Scientist: The target is a pentatricopeptide repeat-containing protein from a flowering plant, possibly just one domain of it: MSKEGLIAAKELKRLQTKLVRLDRFISSHVSRLLKSDLVSVLAEFQRQDQVFLCMKLYEVVRREIWYRPDMFFYRDMLMMLARNKKVDETKKVWQDLKKEGVLFDQHTFGDLVRVFLDNELPFEAIRLYEEMRDSPDPPLSLPFRVILKGLVPYPELREKVKEDFLELFPGMVVYDPPEDLCDETDEEDEARTDSDLD

The starting binder is a nanobody: EVQLVESGGGLVQPGRSLTLSCAASGFTVSSYLMGWYRQAPGKQRELVAAIREDIADEADSVKGRFTISRDNAKNSIYLQMNSLRPEDTALYYCARLGLLLYSEEYNYWGQGTQVTVSS

Structure prediction before any mutation:
């Protein structure tokens, strides 16, 4: 991040309780930052869980005529919002990405559903899972395993997803609630599941 | 449906106080950036105060005289206006604000309540 990006980040944090002055600074200085600096400042605030500032910068980035955010931009926003349990902001970001025609791949869907489960947002997680199922991107077994591991605390939901998984990947095995894990979690990460197909 | 209904405007003498109210329906005020705007005759509409969660801020032109507040139980926001001056005469609007205050594109507006300050 450049010196200009660092100065902007510091000033944004200083002004976050001065709502009128904050927006003047955004309109006059932040909108003129290099794209790479703007994206870097947003990423830093995502790491700091600065939700309000993230939402402000999210809108600045989206308004750039010559920049079209990709799925990773929306993924990173949704990951941060899930960690902070921001349901309404999640709905806004989801509507924005759908309006823009952004499509997630199956691995991204799996990770997103999992982060909502890990942050005790099972209803939002299931809505994302339904979007994953309706996606034109073909299903993959690993995203389902990531989701199923996150559903251990939600047995009724886990059984629904397990049924879908076994229908899509006949002969694959889903282990019941995990026993003591080894260092590498081999049964969950390895082709040991494939040996059970024998 | 989002609705914002302002009340409490009127004719007052300089130096007096007035409290504006805005009752919201169709959404929860505590979940959004909310604000008060005013538009004097022949002038552009200007933001005078904004509130999110428990953080309130007022424009420099009214700082120290106006205070924005929120009552979550009544799903309402308020503007306490003290030491009123003739230049505060305007139509006052409650708004649910978009994320960028310098862009009114995503704002939802009430119909406004008139405040007139004259002797």
């Amino acid at each position: 991040m450049s010196k200009e990006g660092l100065i902007a980040a510091k000033e944004l944090k200083r002004l976050q309780t001065k709502l009128v002055r904050l927006d003047r600074f955004i309109s006059s200085h932040v909108s003129r930052l290099l794209k790479s600096d703007l994206v870097s400042v947003l990423a830093e605030f995502q790491r700091q869980d600065q939700v309000f500032l993230c939402m402000k910068l999210y809108e600045v980035v989206r308004r750039e005529i010559w920049y079209r955010p990709d799925m990773f931009f929306y993924r990173d926003m949704l990951m941060m919002l899930a960690r902070n349990k921001k349901v309404d902001e999640t709905k806004k970001v989801w509507q924005d990405l759908k309006k823009e025609g952004v499509l997630f791949d199956q691995h991204t869907f799996g990770d997103l559903v999992r982060v909502f489960l890990d942050n005790e947002l099972p209803f939002e997680a299931i809505r994302l899972y339904e979007e994953m199922r309706d996606s034109p991107d073909p299903p993959l077994s690993l995203p389902f395993r990531v989701i199923l591991k996150g559903l251990v605390p939600y047995p009724e939901l886990r059984e629904k997803v397990k049924e879908d998984f076994l229908e899509l990947f006949p002969g694959m095995v889903v282990y019941d609630p995990p026993e003591d894990l080894c260092d590498e979690t081999d049964e969950e990460d390895e082709a040991r599941t494939d040996s059970d197909l024998d | 449906e989002v609705q914002l209904v302002e009340s409490g405007g009127g004719l007052v003498q300089p130096g007096r106080s007035l409290t504006l109210s805005c009752a919201a329906s169709g959404f929860t005020v505590s979940s959004y950036l909310m604000g008060w705007y005013r538009q004097a005759p022949g002038k552009q509409r200007e933001l005078v105060a904004a509130i999110r969660e428990d953080i309130a801020d007022e424009a420099d032109s009214v700082k120290g005289r106006f205070t924005i507040s929120r009552d979550n139980a009544k799903n309402s926001i308020y503007l306490q206006m003290n030491s009123l001056r003739p230049e505060d005469t305007a139509l006052y609007y409650c708004a649910r604000l978009g994320l960028l205050l310098y862009s009114e594109e995503y704002n939802y507006w009430g119909q406004g309540t008139q405040v007139t300050v004259s002797s």

Numbering is sequential along each chain, with no antibody scheme. What is the site like?

Colleague: It is mostly helical. One stretch of the target offers nonpolar L19, V20 and I26 among R21, D23 and S27. Another mixes F52, M55 and V60 with charged K56, E59 and R63. All structures and outcomes here come from computation, and none is measured. Each candidate is compared with the template, meaning the best design so far. We begin with the starting nanobody, which cannot be placed confidently on the target.

Scientist: What does D57->Q + L101->N + Y102->F do, across CDR2 and CDR3?

Colleague: The predicted effect is negative. Neither this candidate nor the template has a reliable pose, so contacts cannot explain the difference.

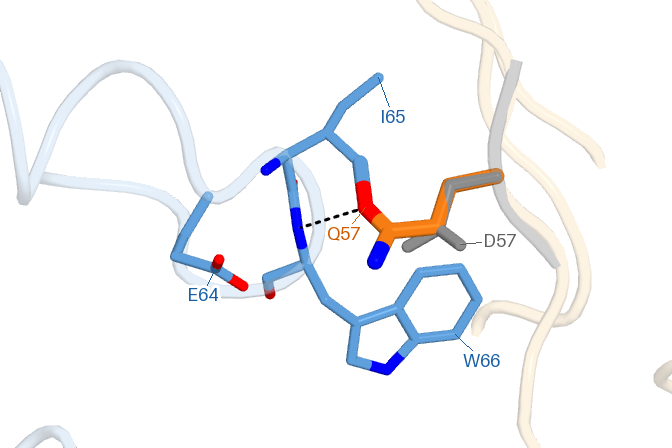
D57->Q near target E64, I65 and W66, with the old binder laid onto the new pose, the old side chain gray, the new one orange and target residues blue. Only one of the repeated predictions is pictured each time, with dashes for its possible hydrogen bonds; the text follows the consensus of the predictions, so the two can differ.

Scientist: And S103->I, in CDR3?

Colleague: It has a strongly positive predicted effect and becomes the template. The binder now takes a defined position, with I103 against target R63. Isoleucine may give the arginine's hydrocarbon stem a nonpolar partner that the small, polar serine cannot.

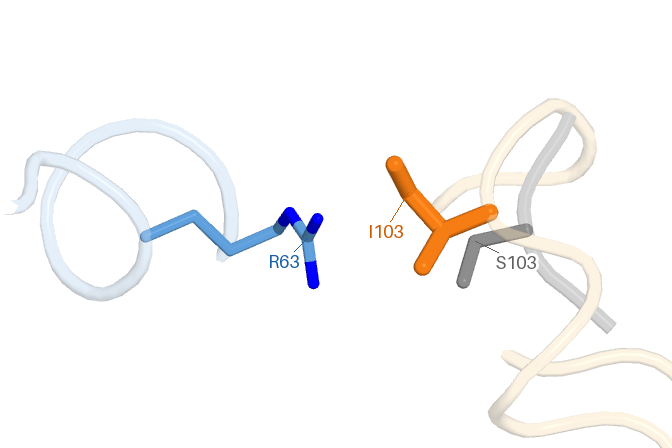
S103->I beside target R63.

Scientist: What about L100->K in the same loop?

Colleague: The prediction is strongly negative. Binder L100 nestles against target K56, E59 and V60, whereas lysine only grazes the first two. Backbone hydrogen bonds from binder L99 to target K56 and binder L101 to target D23 also go, as does binder Y102's packing on D23. The leucine seems to seat the surrounding loop.

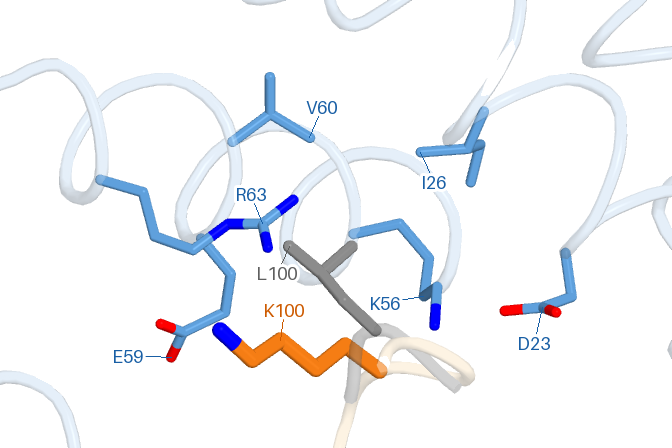
L100->K with target K56, E59 and V60.

Scientist: How does Y102->F fare alone?

Colleague: Its predicted effect is negative. Both rings lie against target D23, I26 and S27, and both residues make a backbone hydrogen bond to D23. Tyrosine's hydroxyl apparently helps, though these contacts don't show how.

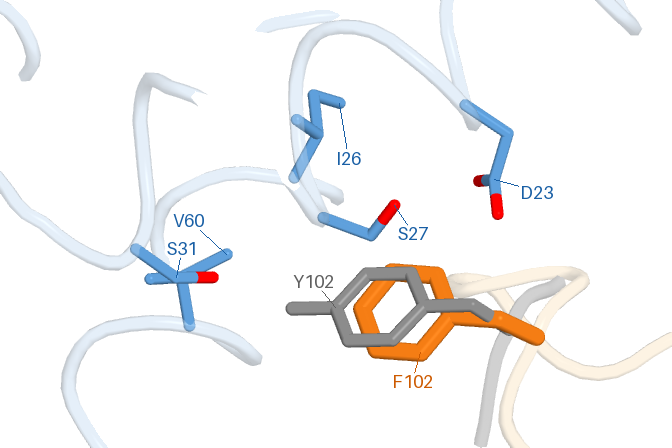
Y102->F with target D23, I26 and S27.

Scientist: Suppose we take L100->Y.

Colleague: That comes out strongly negative. The leucine's fit against target K56, E59 and V60 gives way to an uncertain placement of the whole binder. A large, rigid ring may not fit there.

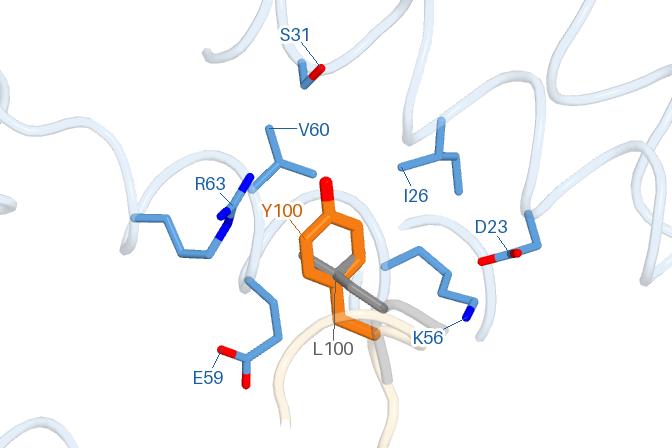
L100->Y near target K56, E59, V60 and R63.

Scientist: What of I51->E + L100->I + L101->H?

Colleague: The predicted effect is strongly negative, with no dependable pose. In the template, CDR2's I51 just brushes target L19, L100 meets the target helix around V60, and L101 packs and hydrogen bonds with target D23. The blame cannot be divided among the three mutations.

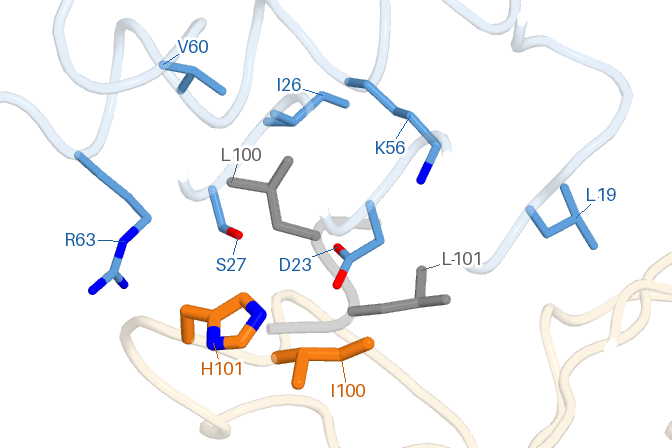
L100->I + L101->H, laid onto the earlier design's pose, with target L19, D23, K56 and V60.

Scientist: And L99->I, in CDR3?

Colleague: Here the predicted effect is large and positive, so I99 joins I103 in the template. Leucine touches target M55, E59 and K92. Isoleucine keeps M55 and E59, trades K92 for packing on target F52 and K56, and retains the backbone hydrogen bond to K56. Binder Y106 also gains a hydrogen bond to target E59. The two side chains are isomers, so shape is the likely cause: branching nearer the backbone may settle the loop against this helix.

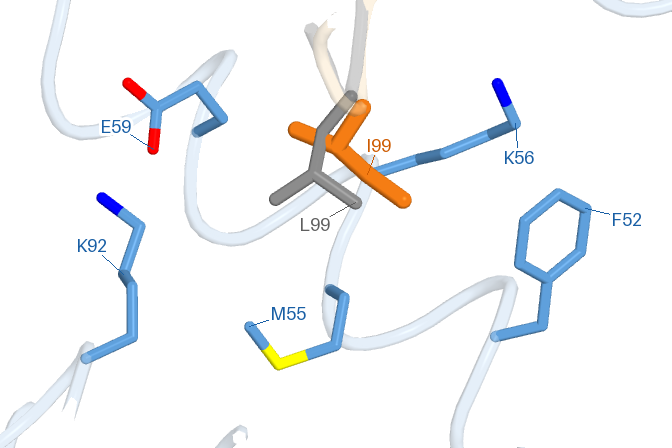
L99->I among target F52, M55, K56, E59 and K92.

Scientist: What does I55->L do in CDR2?

Colleague: The prediction is essentially neutral, and the template keeps I55. Isoleucine touches target T17 and L19, leucine only T17, which suggests this particular L19 contact is dispensable.

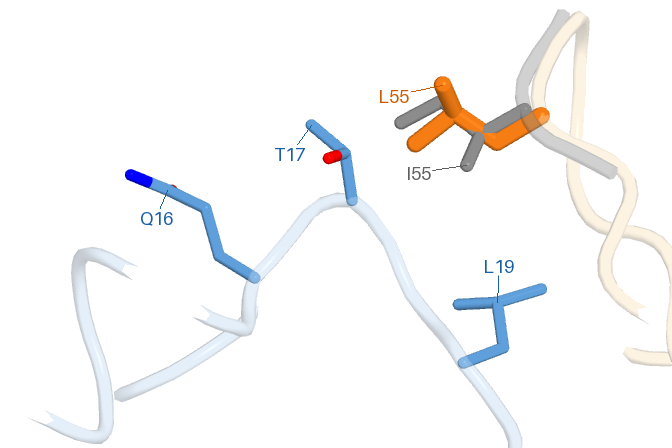
I55->L with target Q16, T17 and L19.

Scientist: How about Y106->E, further along CDR3?

Colleague: It is about neutral and isn't carried forward. Tyrosine hydrogen bonds to target E59 and R63 and rests against E59. Glutamate makes a salt bridge to R63 but brings like charge close to E59. Binder I99 picks up target K92, while binder L33 and I99 leave target F52 and binder Y102 loses its backbone bond to target D23. The gains and losses may cancel.

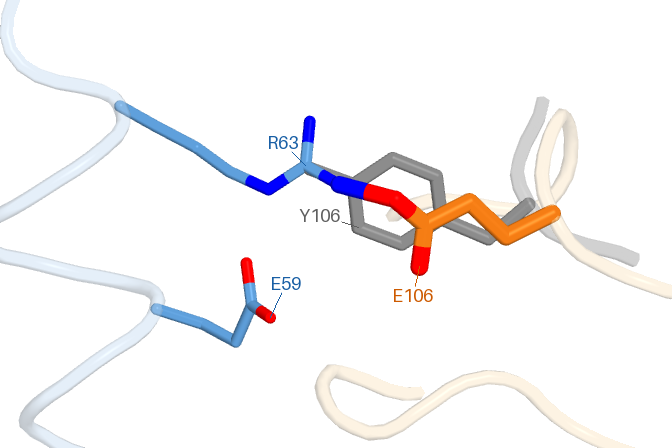
Y106->E beside target E59 and R63.

Scientist: What happens with L33->V + I99->L + Y102->I, in CDR1 and CDR3?

Colleague: A strongly negative effect is predicted, and the binder's position becomes uncertain. The mutations shorten a side chain that touches target F52, undo the favorable change at 99, and remove the ring lying on target D23, I26 and S27. Any of these could contribute.

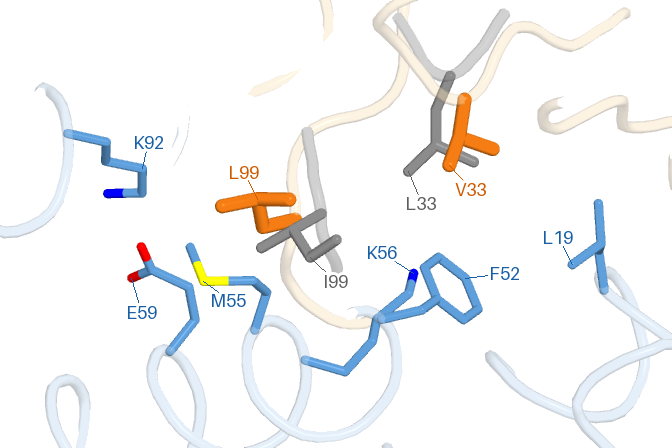
L33->V + I99->L with target F52, M55, K56 and E59.

Scientist: And Y102->D?

Colleague: The predicted effect is strongly negative. Aspartate gives up tyrosine's contacts with target D23, I26 and S27 and pairs with target R63 instead. Binder L33, D57 and I103 lose their packing on target F52, V20 and R63, respectively. Repulsion from D23 and attraction to R63 may pull the loop out of place, so a new salt bridge need not be a gain.

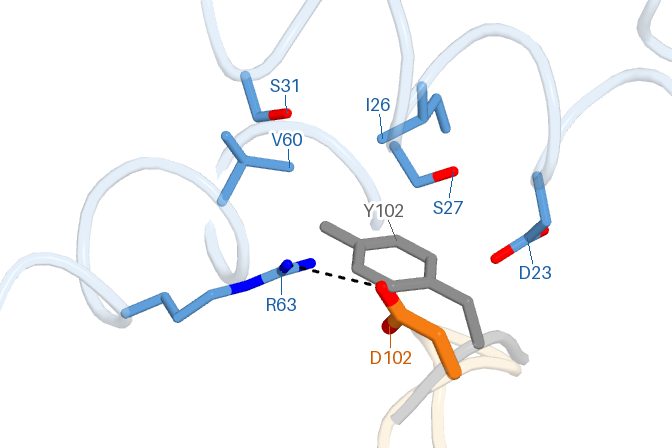
Y102->D with target D23, I26, S27 and R63.

Scientist: What about A50->K in CDR2?

Colleague: This is strongly negative in the predictions. Alanine sits against target L19, and with lysine no convincing pose emerges. A long, charged side chain probably suits that close nonpolar contact poorly.

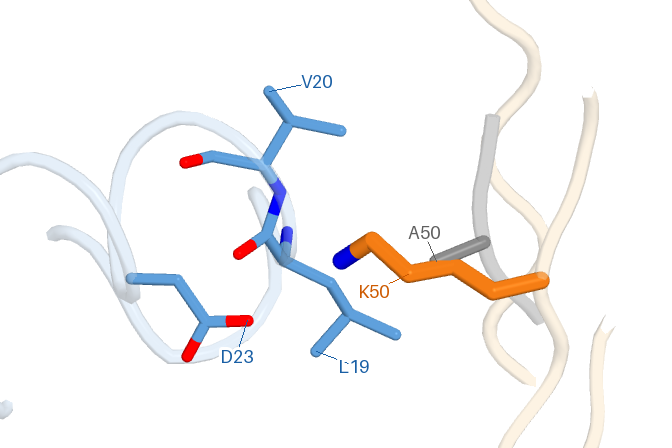
A50->K near target L19, V20 and D23.

Scientist: How does R52->Y + L101->F + Y102->G compare?

Colleague: Its predicted effect is large and negative, leaving no trustworthy placement. In the template, binder R52 leans on target F52, while L101 and Y102 both pack and make backbone bonds with target D23. Added bulk or glycine's flexibility could be responsible, but this candidate doesn't separate them.

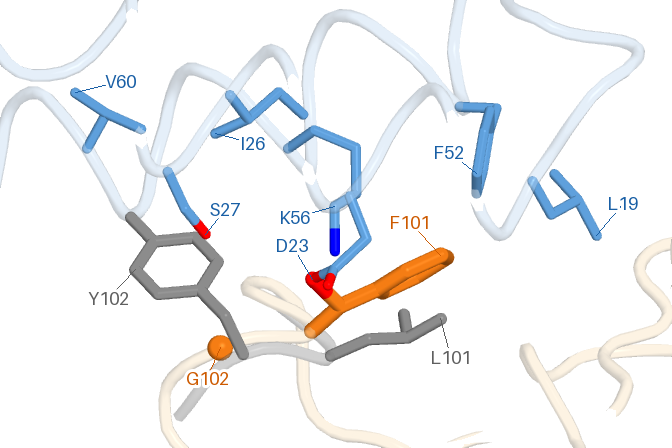
L101->F + Y102->G with target L19, D23, I26 and S27.

Scientist: And A59->S, in CDR2?

Colleague: Little change is predicted, so the template stands. Either residue only skims target V20, presumably leaving the added hydroxyl little to do.

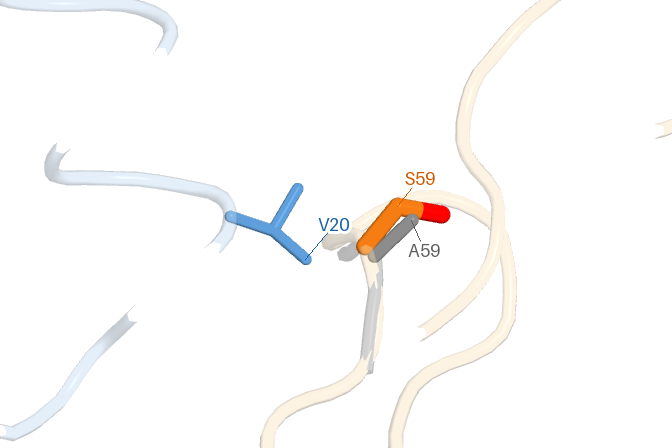
A59->S beside target V20.

Scientist: What does Y102->L give?

Colleague: A negative predicted effect. Leucine touches target D23 and R24 but loses I26, S27 and the backbone bond to D23. Binder L101 gains packing on target L19 and binder E105 a salt bridge to target R63, while binder Y106 loses its hydrogen bond to target E59. Nonpolar bulk alone seems insufficient at 102.

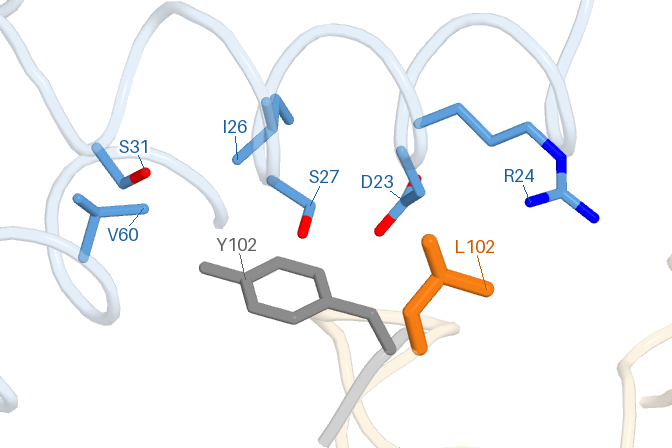
Y102->L with target D23, R24, I26 and S27.

Scientist: Consider L101->M + Y102->H + Y106->D, all in CDR3.

Colleague: The predicted effect is positive, and all three enter the template. Methionine keeps leucine's packing and backbone bond with target D23 and also reaches target L19. Histidine loses target I26 but retains tyrosine's contacts with D23 and S27, adding a side-chain hydrogen bond to D23. Aspartate replaces tyrosine's hydrogen bonds to target E59 and R63 with a salt bridge to R63. Binder I99 gains target K92, and both it and binder L33 leave target F52. The new pairings look complementary, but no single mutation can take the credit.

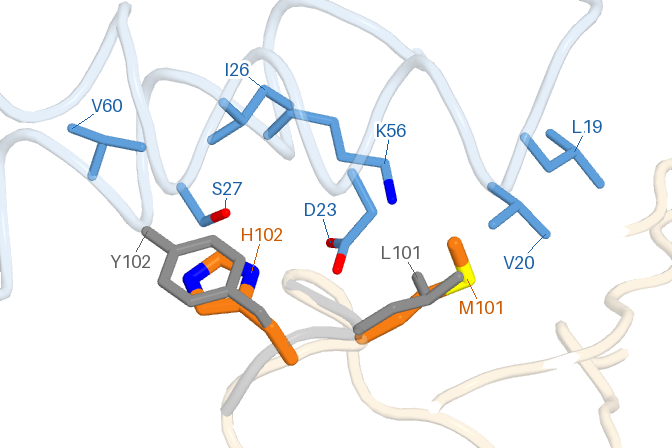
L101->M + Y102->H with target L19, D23, I26 and S27.

Scientist: What about R52->F in the binder's CDR2?

Colleague: It comes out roughly neutral, so arginine stays. Arginine lies against target L19 and F52, while phenylalanine keeps only the latter. The positive charge appears unnecessary here.

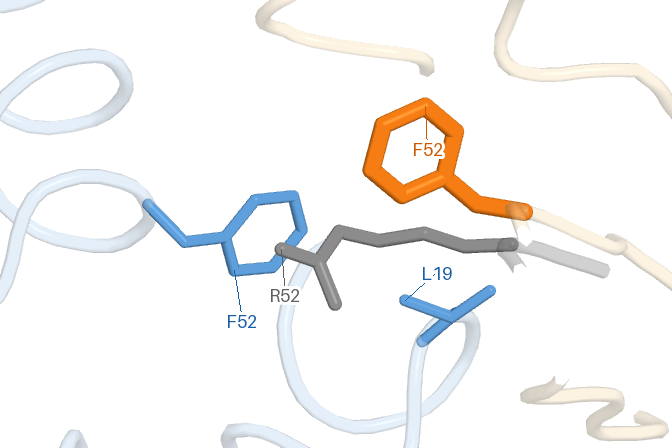
Binder R52->F beside target L19 and F52.

Scientist: And L100->E?

Colleague: The prediction is strongly negative. Glutamate still touches target E59 and V60, and adds a hydrogen bond to V60's backbone and a salt bridge to target R63. However, leucine's packing on target K56 goes, and binder D57 no longer packs against target V20. Taking a charge out of water may cost more than the new bonds repay.

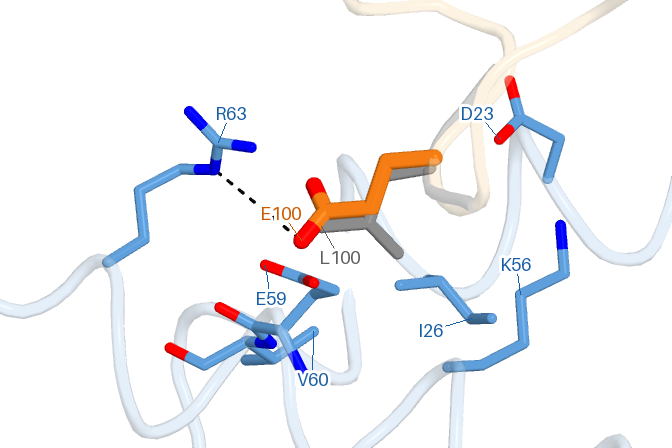
L100->E with target K56, E59, V60 and R63.

Scientist: Which design is best overall?

Colleague: The one carrying L99->I + L101->M + Y102->H + S103->I + Y106->D. Relative to the start, the predicted effect is strongly positive, and the interface is modelled with confidence. Its sequence is: EVQLVESGGGLVQPGRSLTLSCAASGFTVSSYLMGWYRQAPGKQRELVAAIREDIADEADSVKGRFTISRDNAKNSIYLQMNSLRPEDTALYYCARLGILMHIEEDNYWGQGTQVTVSS

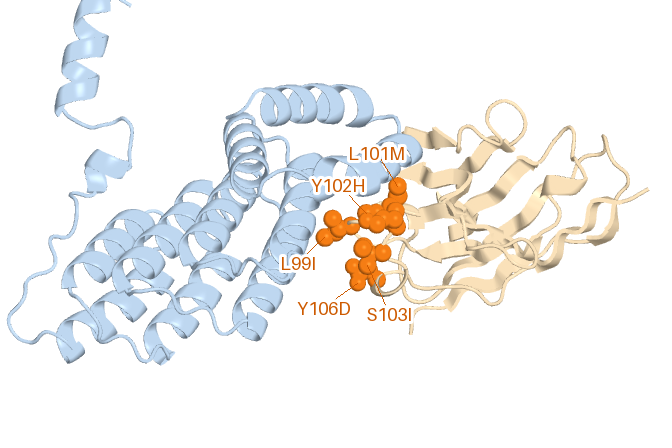
The whole final complex, with the target pale blue, the binder pale orange and side chains that differ from the start as orange spheres.

Scientist: So what does this target want from a binder?

Colleague: The predictions favor a CDR3 that spans both helical stretches, with backbone hydrogen bonds to target K56 and D23. They prefer isoleucine at 99 against target M55, K56 and E59, leucine at 100 against target K56, E59 and V60, and isoleucine at 103 against target R63. Near target D23, they accept leucine or methionine at 101 and favor a ring with a polar group at 102: tyrosine, or histidine in the company of M101 and D106. At 106, tyrosine or an acidic residue can engage target R63.

Outside CDR3, binder A50 meets target L19, binder D57 hydrogen bonds to the backbone of target L19 and V20, and framework L47 and D60, both untested, contact target V20 and R21. The single mutations at binder 52, 55 and 59 matter little. What the predictions advise against is charge or a bulky ring at 100, aspartate or a purely nonpolar side chain at 102, and a long, charged residue in place of the small alanine at 50.